Substitutions in a nanobody against an Aureobasidium DUF967 domain protein

The target was a DUF967 domain protein from Aureobasidium.

Target sequence: MTDSTYPLTNPPTDLSAISQIDTSILFPTFTVPDAWELGCLLRSRLSTFPSPTVISITLANGTPLFYTAVHPGITPDNSHWVARKSATVLRFGTSTWYMHNKFQGDEKAFAEKYCLQEKAKEYAIHGGGFPVRVKGVEGVVAVIVVSGLKQQQDHQIIVQTCRDFLDGVGEGDEKRKED

Starting nanobody sequence: EVQLLESGGGEVQPGGSLRLSCAASGFTFDIYAMSWYRQAPGKQREWVSTILVSGLTHYAESVKGRFTISRDNAKNTLYLQMSSLRAEDTAVYYCAALGGVSPSRARSGSGAPRYWGQGTLVTVKP

Predicted complex (target, then binder):
């Protein structure tokens, strides 16, 4: 534990606000080098937290681009959570934080809405799954999953890291020239 | 308080070498991509080189093969090894820290630094 953990803000819980932020994260390209650098940036930020976590970045076709554990204490259960969060992103095209707030965390309501029945166990509506979308491409190109912090933190670290990755600087600081 | 403090500048003959250092404090160095920029008299500041969090490096075309960027995360220090120096390399060199940058933006030098150093002067005599 050094001087401080990477600072995370609380994500919104209002669906319109979540959707606006999520759709603002649009990649011009998403290549193997992009996934590697984004994964490394996530890892370095997650290493400032004491909790064990996993990071997964996979193409929509299932091709793994990045997977790592952060800190000792990871178990095979973490891979189970990664798969469930990924499935939700791929099927519904939204972040798992969006789906969590759409159903206010009620997994039974989620399963009933989509007639999942016994397949409900294959999905998760816990924050930390995020769709990669590329400009000019309809559909999800890849999925980013973080698992191991509180679910709102798992979601928010993806959002803040993607923003920095795309802009090179925190978005709020550099874009407030016009008043 | 964030500080980036450059050192190692000076006068050198054409073909000579210099090593610049940038000591960082006041932030978690390991989670930042780091860059060198330079500004010649009367010119706009231009990108020289970037080293990503992953350790990947990128260079402006004008310095490829002559300059090497590196970092030592244990010492919170960024370096620029310059060799085969030319008169056009004369400039104030600035250390910069970025919040993050994609490889595409890093290759083109289009990242936006969050923190800047005060600069160190490199003079290559004509």
């Amino acid at each position: 534990m050094t001087d401080s953990t990477y600072p995370l803000t609380n994500p919104p819980t209002d669906l319109s606000a979540i959707s606006q932020i999520d759709t603002s994260i649009l990649f011009p390209t998403f290549t193997v080098p992009d996934a590697w650098e984004l994964g490394c940036l996530l890892r370095s930020r997650l290493s400032t937290f004491p909790s064990p976590t996993v990071i997964s970045i996979t193409l929509a076709n299932g091709t793994p681009l990045f997977y790592t554990a952060v800190h000792p204490g990871i178990t095979p259960d973490n891979s189970h959570w990664v798969a469930r969060k990924s499935a939700t992103v791929l099927r519904f095209g939204t972040s798992t934080w969006y789906m969590h707030n759409k159903f206010q965390g009620d997994e039974k309501a989620f399963a009933e809405k989509y007639c999942l029945q016994e397949k409900a166990k294959e999905y998760a509506i816990h924050g930390g799954g995020f769709p990669v979308r590329v400009k000019g491409v309809e559909g999800v190109v890849a999925v980013i999953v973080v698992s191991g912090l509180k679910q709102q933190q798992d979601h928010q670290i993806i959002v803040q890291t993607c923003r920095d990755f795309l802009d090179g600087v925190g978005e709020g600081d550099e874009k407030r020239k016009e008043d | 308080e964030v500080q980036l403090l450059e050192s190692g500048g000076g006068e050198v003959q054409p073909g000579g070498s210099l090593r610049l250092s940038c000591a960082a404090s006041g932030f978690t160095f390991d989670i930042y991509a780091m860059s060198w920029y330079r500004q010649a008299p009367g010119k706009q500041r231009e990108w020289v080189s970037t080293i990503l969090v992953s350790g990947l490096t990128h260079y402006a075309e004008s310095v490829k093969g002559r300059f090497t960027i590196s970092r030592d995360n244990a010492k919170n220090t960024l370096y620029l090894q310059m060799s085969s120096l030319r008169a056009e390399d004369t400039a104030v060199y600035y250390c910069a820290a970025l919040g993050g940058v994609s490889p595409s933006r890093a290759r083109s030098g289009s990242g936006a630094p969050r923190y800047w150093g005060q600069g160190t002067l490199v003079t290559v005599k004509p």

All the structures and binding effects described here were predicted by computation, and none was measured in a laboratory.

Looking first at L52F+S54R, numbered sequentially along the chain, the predicted binding verdict was strongly unfavorable. Both positions lay in the binder's CDR2 loop. L52 had rested against target E37, while S54 had hydrogen-bonded to E37 through backbone and side chain and touched target C40. The variant had no reliable bound structure. Larger side chains may have crowded this patch, but the pair could not show which was responsible.

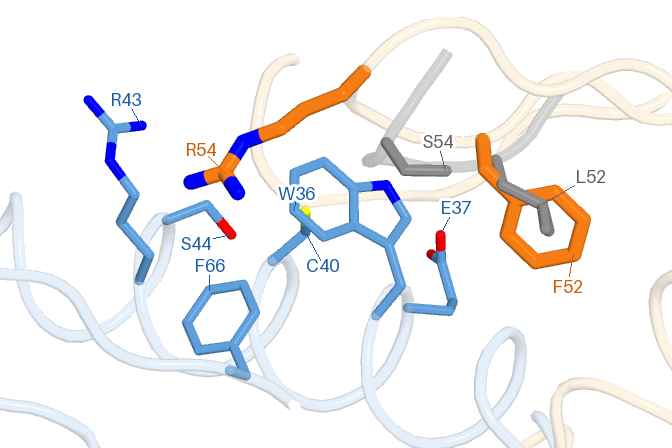
L52F+S54R laid onto the earlier design's pose, with old side chains in gray, new ones in orange, and target residues including W36, E37 and C40 in blue. Each close-up shows one of several predicted models, with close polar atoms joined by dashes; the discussion ignores those that don't recur across predictions.

With D30Y, in CDR1, the predicted affinity of the binder for the target rose. The aspartate had only grazed target S44, whereas the tyrosine lay against it and hydrogen-bonded to target S47. A ring tipped with a hydroxyl plausibly suited these small polar helix residues by offering both surface and reach. D30Y was carried forward.

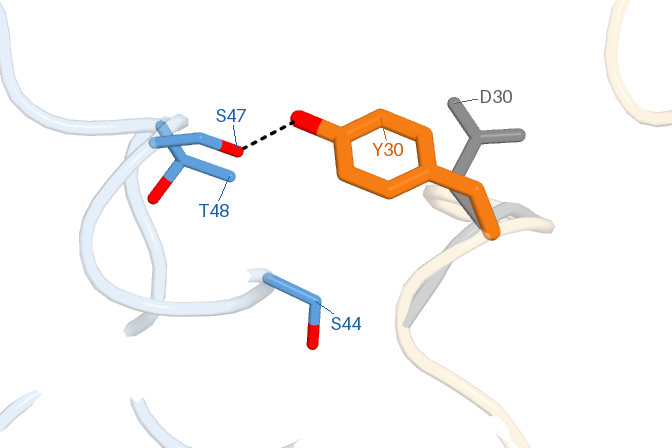
D30Y beside target S44, S47 and T48.

Applied to this binder, G100S in CDR3 was predicted to be highly detrimental to binding. The glycine had made only glancing contact with target L41, D164, F165 and G168, yet with serine the binder could not be placed with confidence. Perhaps there was no room for a side chain, or the loop needed a backbone shape that glycine adopts most easily.

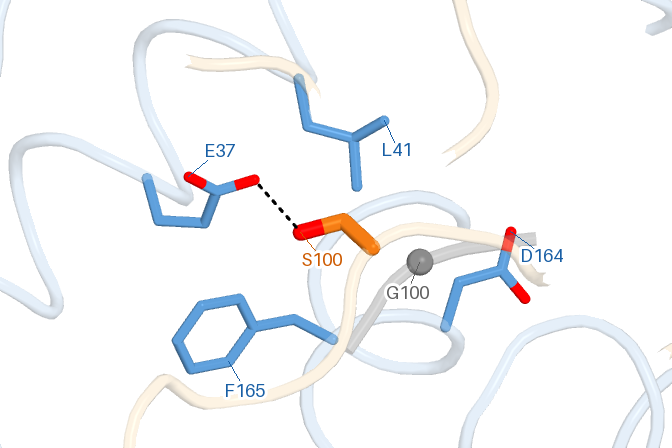
G100S among target E37, L41, D164 and F165.

For the binder carrying L52F, the modelled association was strongly disfavored relative to the best design so far. Leucine had leaned on target E37, and phenylalanine left no trustworthy complex. This substitution was therefore damaging without S54R, possibly because a rigid ring could not fit where the branched leucine had.

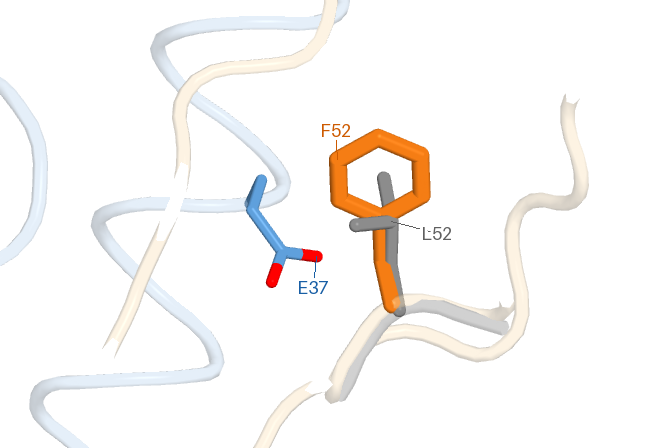
L52F beside target E37.

With L52K, the binder was predicted to grip the target far worse. A lysine near the acidic target E37 might have formed a salt bridge, but no dependable binding arrangement emerged. Together with the phenylalanine result, this suggested that leucine's particular shape and nonpolar surface mattered more than an opposite charge.

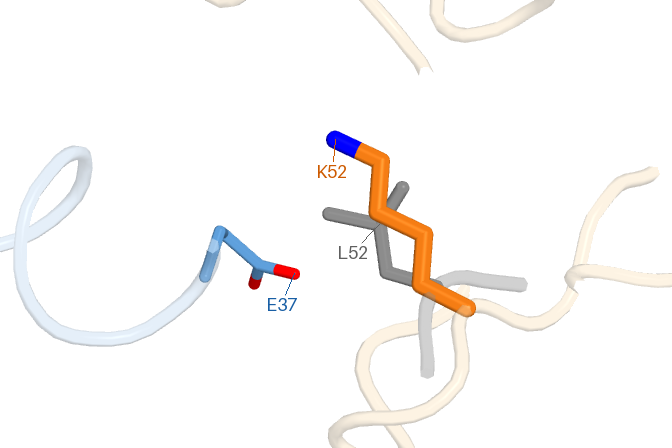
L52K beside target E37.

Looking at Y30S+R114K, the computed verdict was neutral, and the best design so far stayed in place. S30 lost the hydrogen bond to target S47 and only brushed S44. In CDR3, R114 had skimmed target G170 and K175, while K114 made no lasting contact. The contacts did not explain why losing the tyrosine was tolerated. Its earlier benefit may have come partly from removing aspartate, or R114K may have offset a loss.

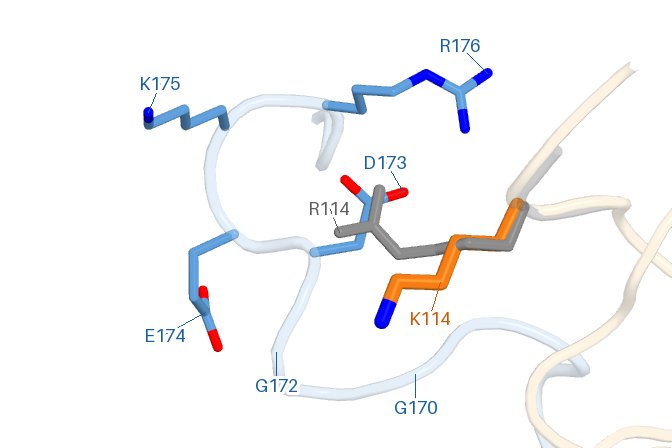
R114K near target G170, D173, E174 and K175.

With P103N, in CDR3, the predicted affinity fell. Proline had nestled against target P33, D34, E37 and F165, and asparagine traded that packing for a hydrogen bond to the backbone of P33. The polar contact apparently could not replace a compact ring that filled the site and may also have stiffened the loop.

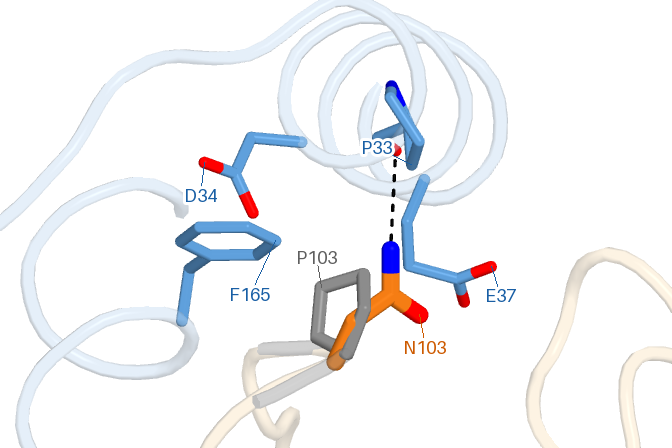
P103N among target P33, D34, E37 and F165.

Applied to the best design so far, G100H was predicted to be very harmful to binding. Glycine's light contacts around target L41 and F165 gave way to an uncertain placement of the whole binder. Since the much smaller serine had also fared badly, the likely problem was having a side chain here at all.

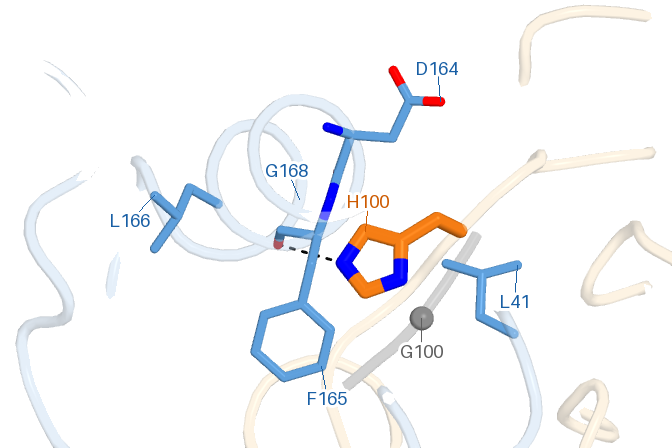
G100H near target L41, D164, F165 and G168.

For the binder carrying S54V, the computed association was heavily disfavored, with no credible bound structure. Valine lacked the hydroxyl that serine had offered to target E37, and it put a branched side chain next to target C40. Either the missing hydrogen bond or the added bulk could have accounted for the loss.

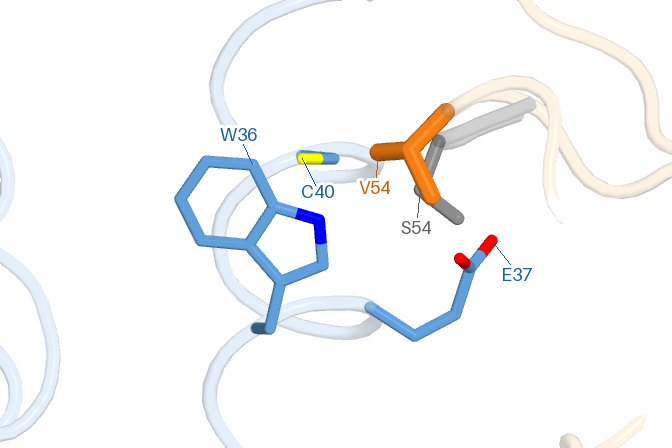
S54V laid onto the earlier design's pose, with target W36, E37 and C40.

With G100F+R114K, the binder's modelled grip was far worse. The faint contacts of G100 near target F165 and of R114 near target K175 had no reliable counterparts, because the complex was uncertain. Phenylalanine was the likelier cause, given the other results at position 100 and the presence of R114K in a neutral pair, but it was not tested alone.

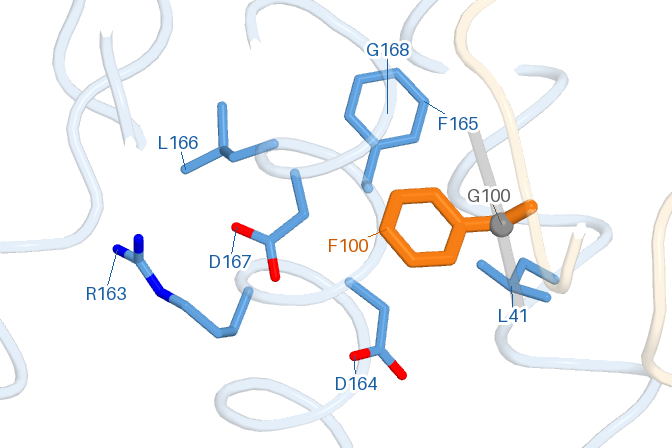
G100F near target L41, D164, F165 and G168.

Looking at L98I+S102N, both in CDR3, the predicted verdict was sharply unfavorable, and no convincing complex formed. L98 had made no persistent target contact, whereas S102 had sat against target F165 with a hydrogen bond between their backbones. Asparagine may have disturbed that close approach, or isoleucine may have reshaped the loop from its base. The two effects could not be separated.

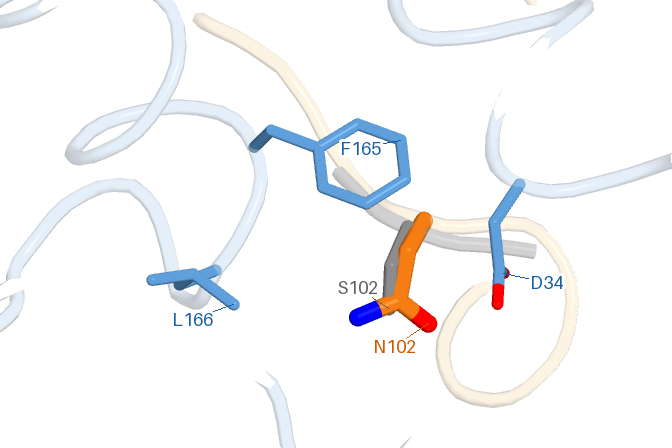
S102N near target D34, F165 and L166.

With G99R, in CDR3, the expected affinity rose. Arginine kept the backbone hydrogen bond that glycine had made to target R45, added packing against target D164 and E178, and formed a salt bridge with E178. Its long, positively charged side chain seemed well suited to reaching these acidic residues. Unlike its neighbor at position 100, this glycine could be replaced, and G99R was carried forward alongside D30Y.

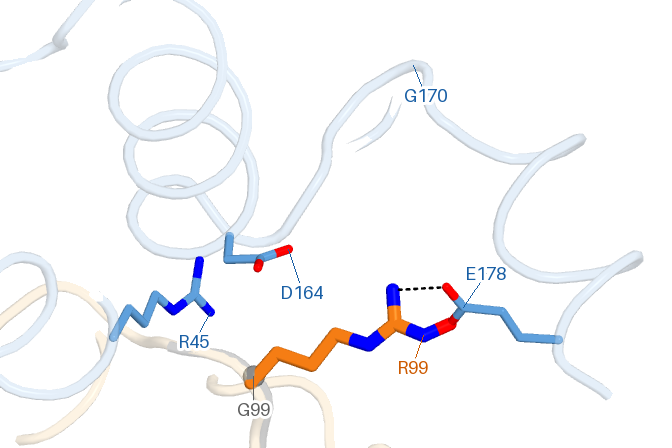
G99R with target R45, D164, G170 and E178.

Applied to this updated binder, S54K+S102T was predicted to be severely detrimental. The serines had hydrogen-bonded to target E37 and F165 respectively, and their replacements left the binding geometry unresolved. Both substitutions added bulk where the binder came close to the target, so crowding was plausible, although neither could be blamed individually.

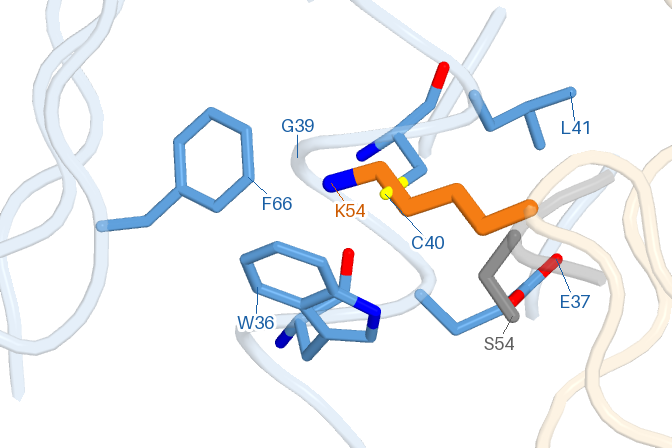
S54K laid onto the earlier design's pose, with target W36, E37, C40 and L41.

For the binder carrying H58Y+A112T, the predicted association was favored over the best design so far. In CDR3, A112 had scarcely reached target D167, while T112 hydrogen-bonded to it through both backbone and side chain, a hydroxyl being a natural partner for a carboxylate. Position 58 in CDR2 had no stable target contact before or after, although binder S54 gained packing against target W36 and E37. Threonine offered the more visible explanation, but an indirect contribution from tyrosine remained possible. Both substitutions were kept.

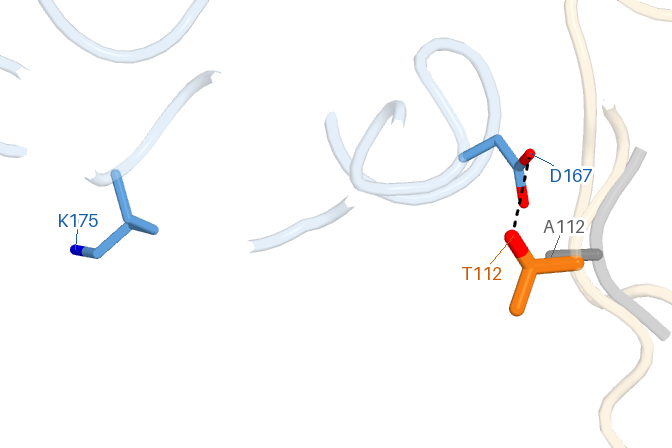
A112T beside target D167 and K175.

With G26I+S104N, the binder was predicted to grip the target about the same. Position 26 in CDR1 made no sustained target contact with either residue, and position 104 in CDR3 lost only a slight touch on target T29. Both seemed peripheral to the interface, and neither substitution was retained.

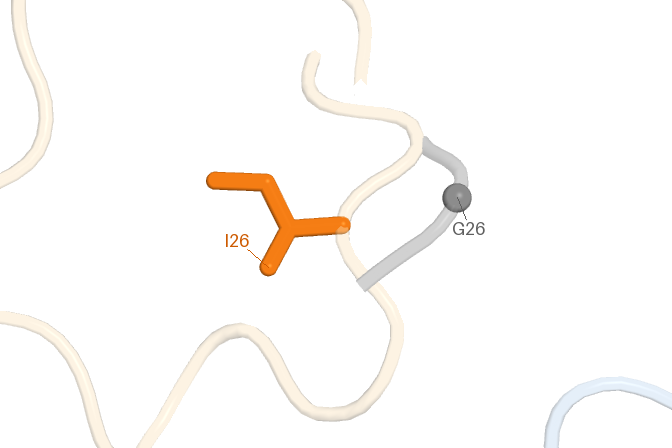
G26I, with no target residue close enough to be drawn.

The best design overall carried D30Y+H58Y+G99R+A112T. It was predicted to bind far better than the starting nanobody, and its interface was modelled with confidence.

Final sequence: EVQLLESGGGEVQPGGSLRLSCAASGFTFYIYAMSWYRQAPGKQREWVSTILVSGLTYYAESVKGRFTISRDNAKNTLYLQMSSLRAEDTAVYYCAALRGVSPSRARSGSGTPRYWGQGTLVTVKP

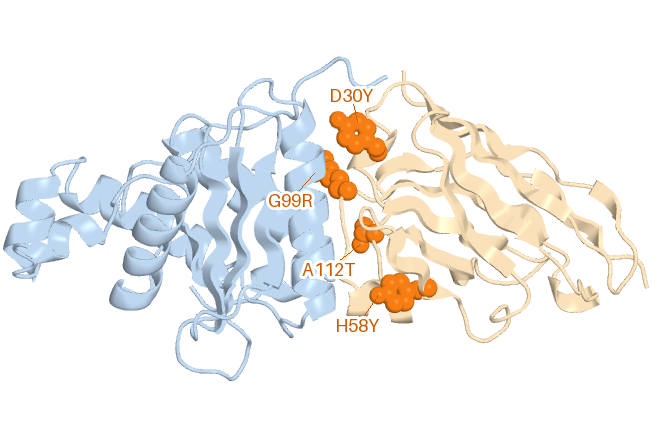
The whole final complex, with the target in pale blue, the binder in pale orange, and the side chains that differ from the start as orange spheres.

Taken together, the predictions favored a binder that fitted closely against the target helix bearing E37, C40, L41, S44 and R45. In CDR2, that meant an aliphatic leucine at 52 and a small, hydrogen-bonding serine at 54, both meeting target E37. Binder I31 and V53 added nonpolar packing along the helix, though neither was varied. In CDR3, the favored residues around target F165 were glycine at 100, proline at 103 and probably a small serine at 102, which was changed only in pairs.

Around that core, the predictions favored side chains that reached polar target residues: tyrosine at 30 toward S44 and S47, arginine at 99 toward D164, and threonine at 112 toward D167. Each came with a caveat. Serine at 30 did about as well when paired with R114K, the salt bridge from R99 to target E178 did not persist in the final model, and T112 was tested only together with Y58. The changes to avoid, by these predictions, were an aromatic or positively charged residue at 52, a bulkier replacement for the serine at 54, any of the side chains tried at 100, and the exchange of proline's packing at 103 for a polar contact.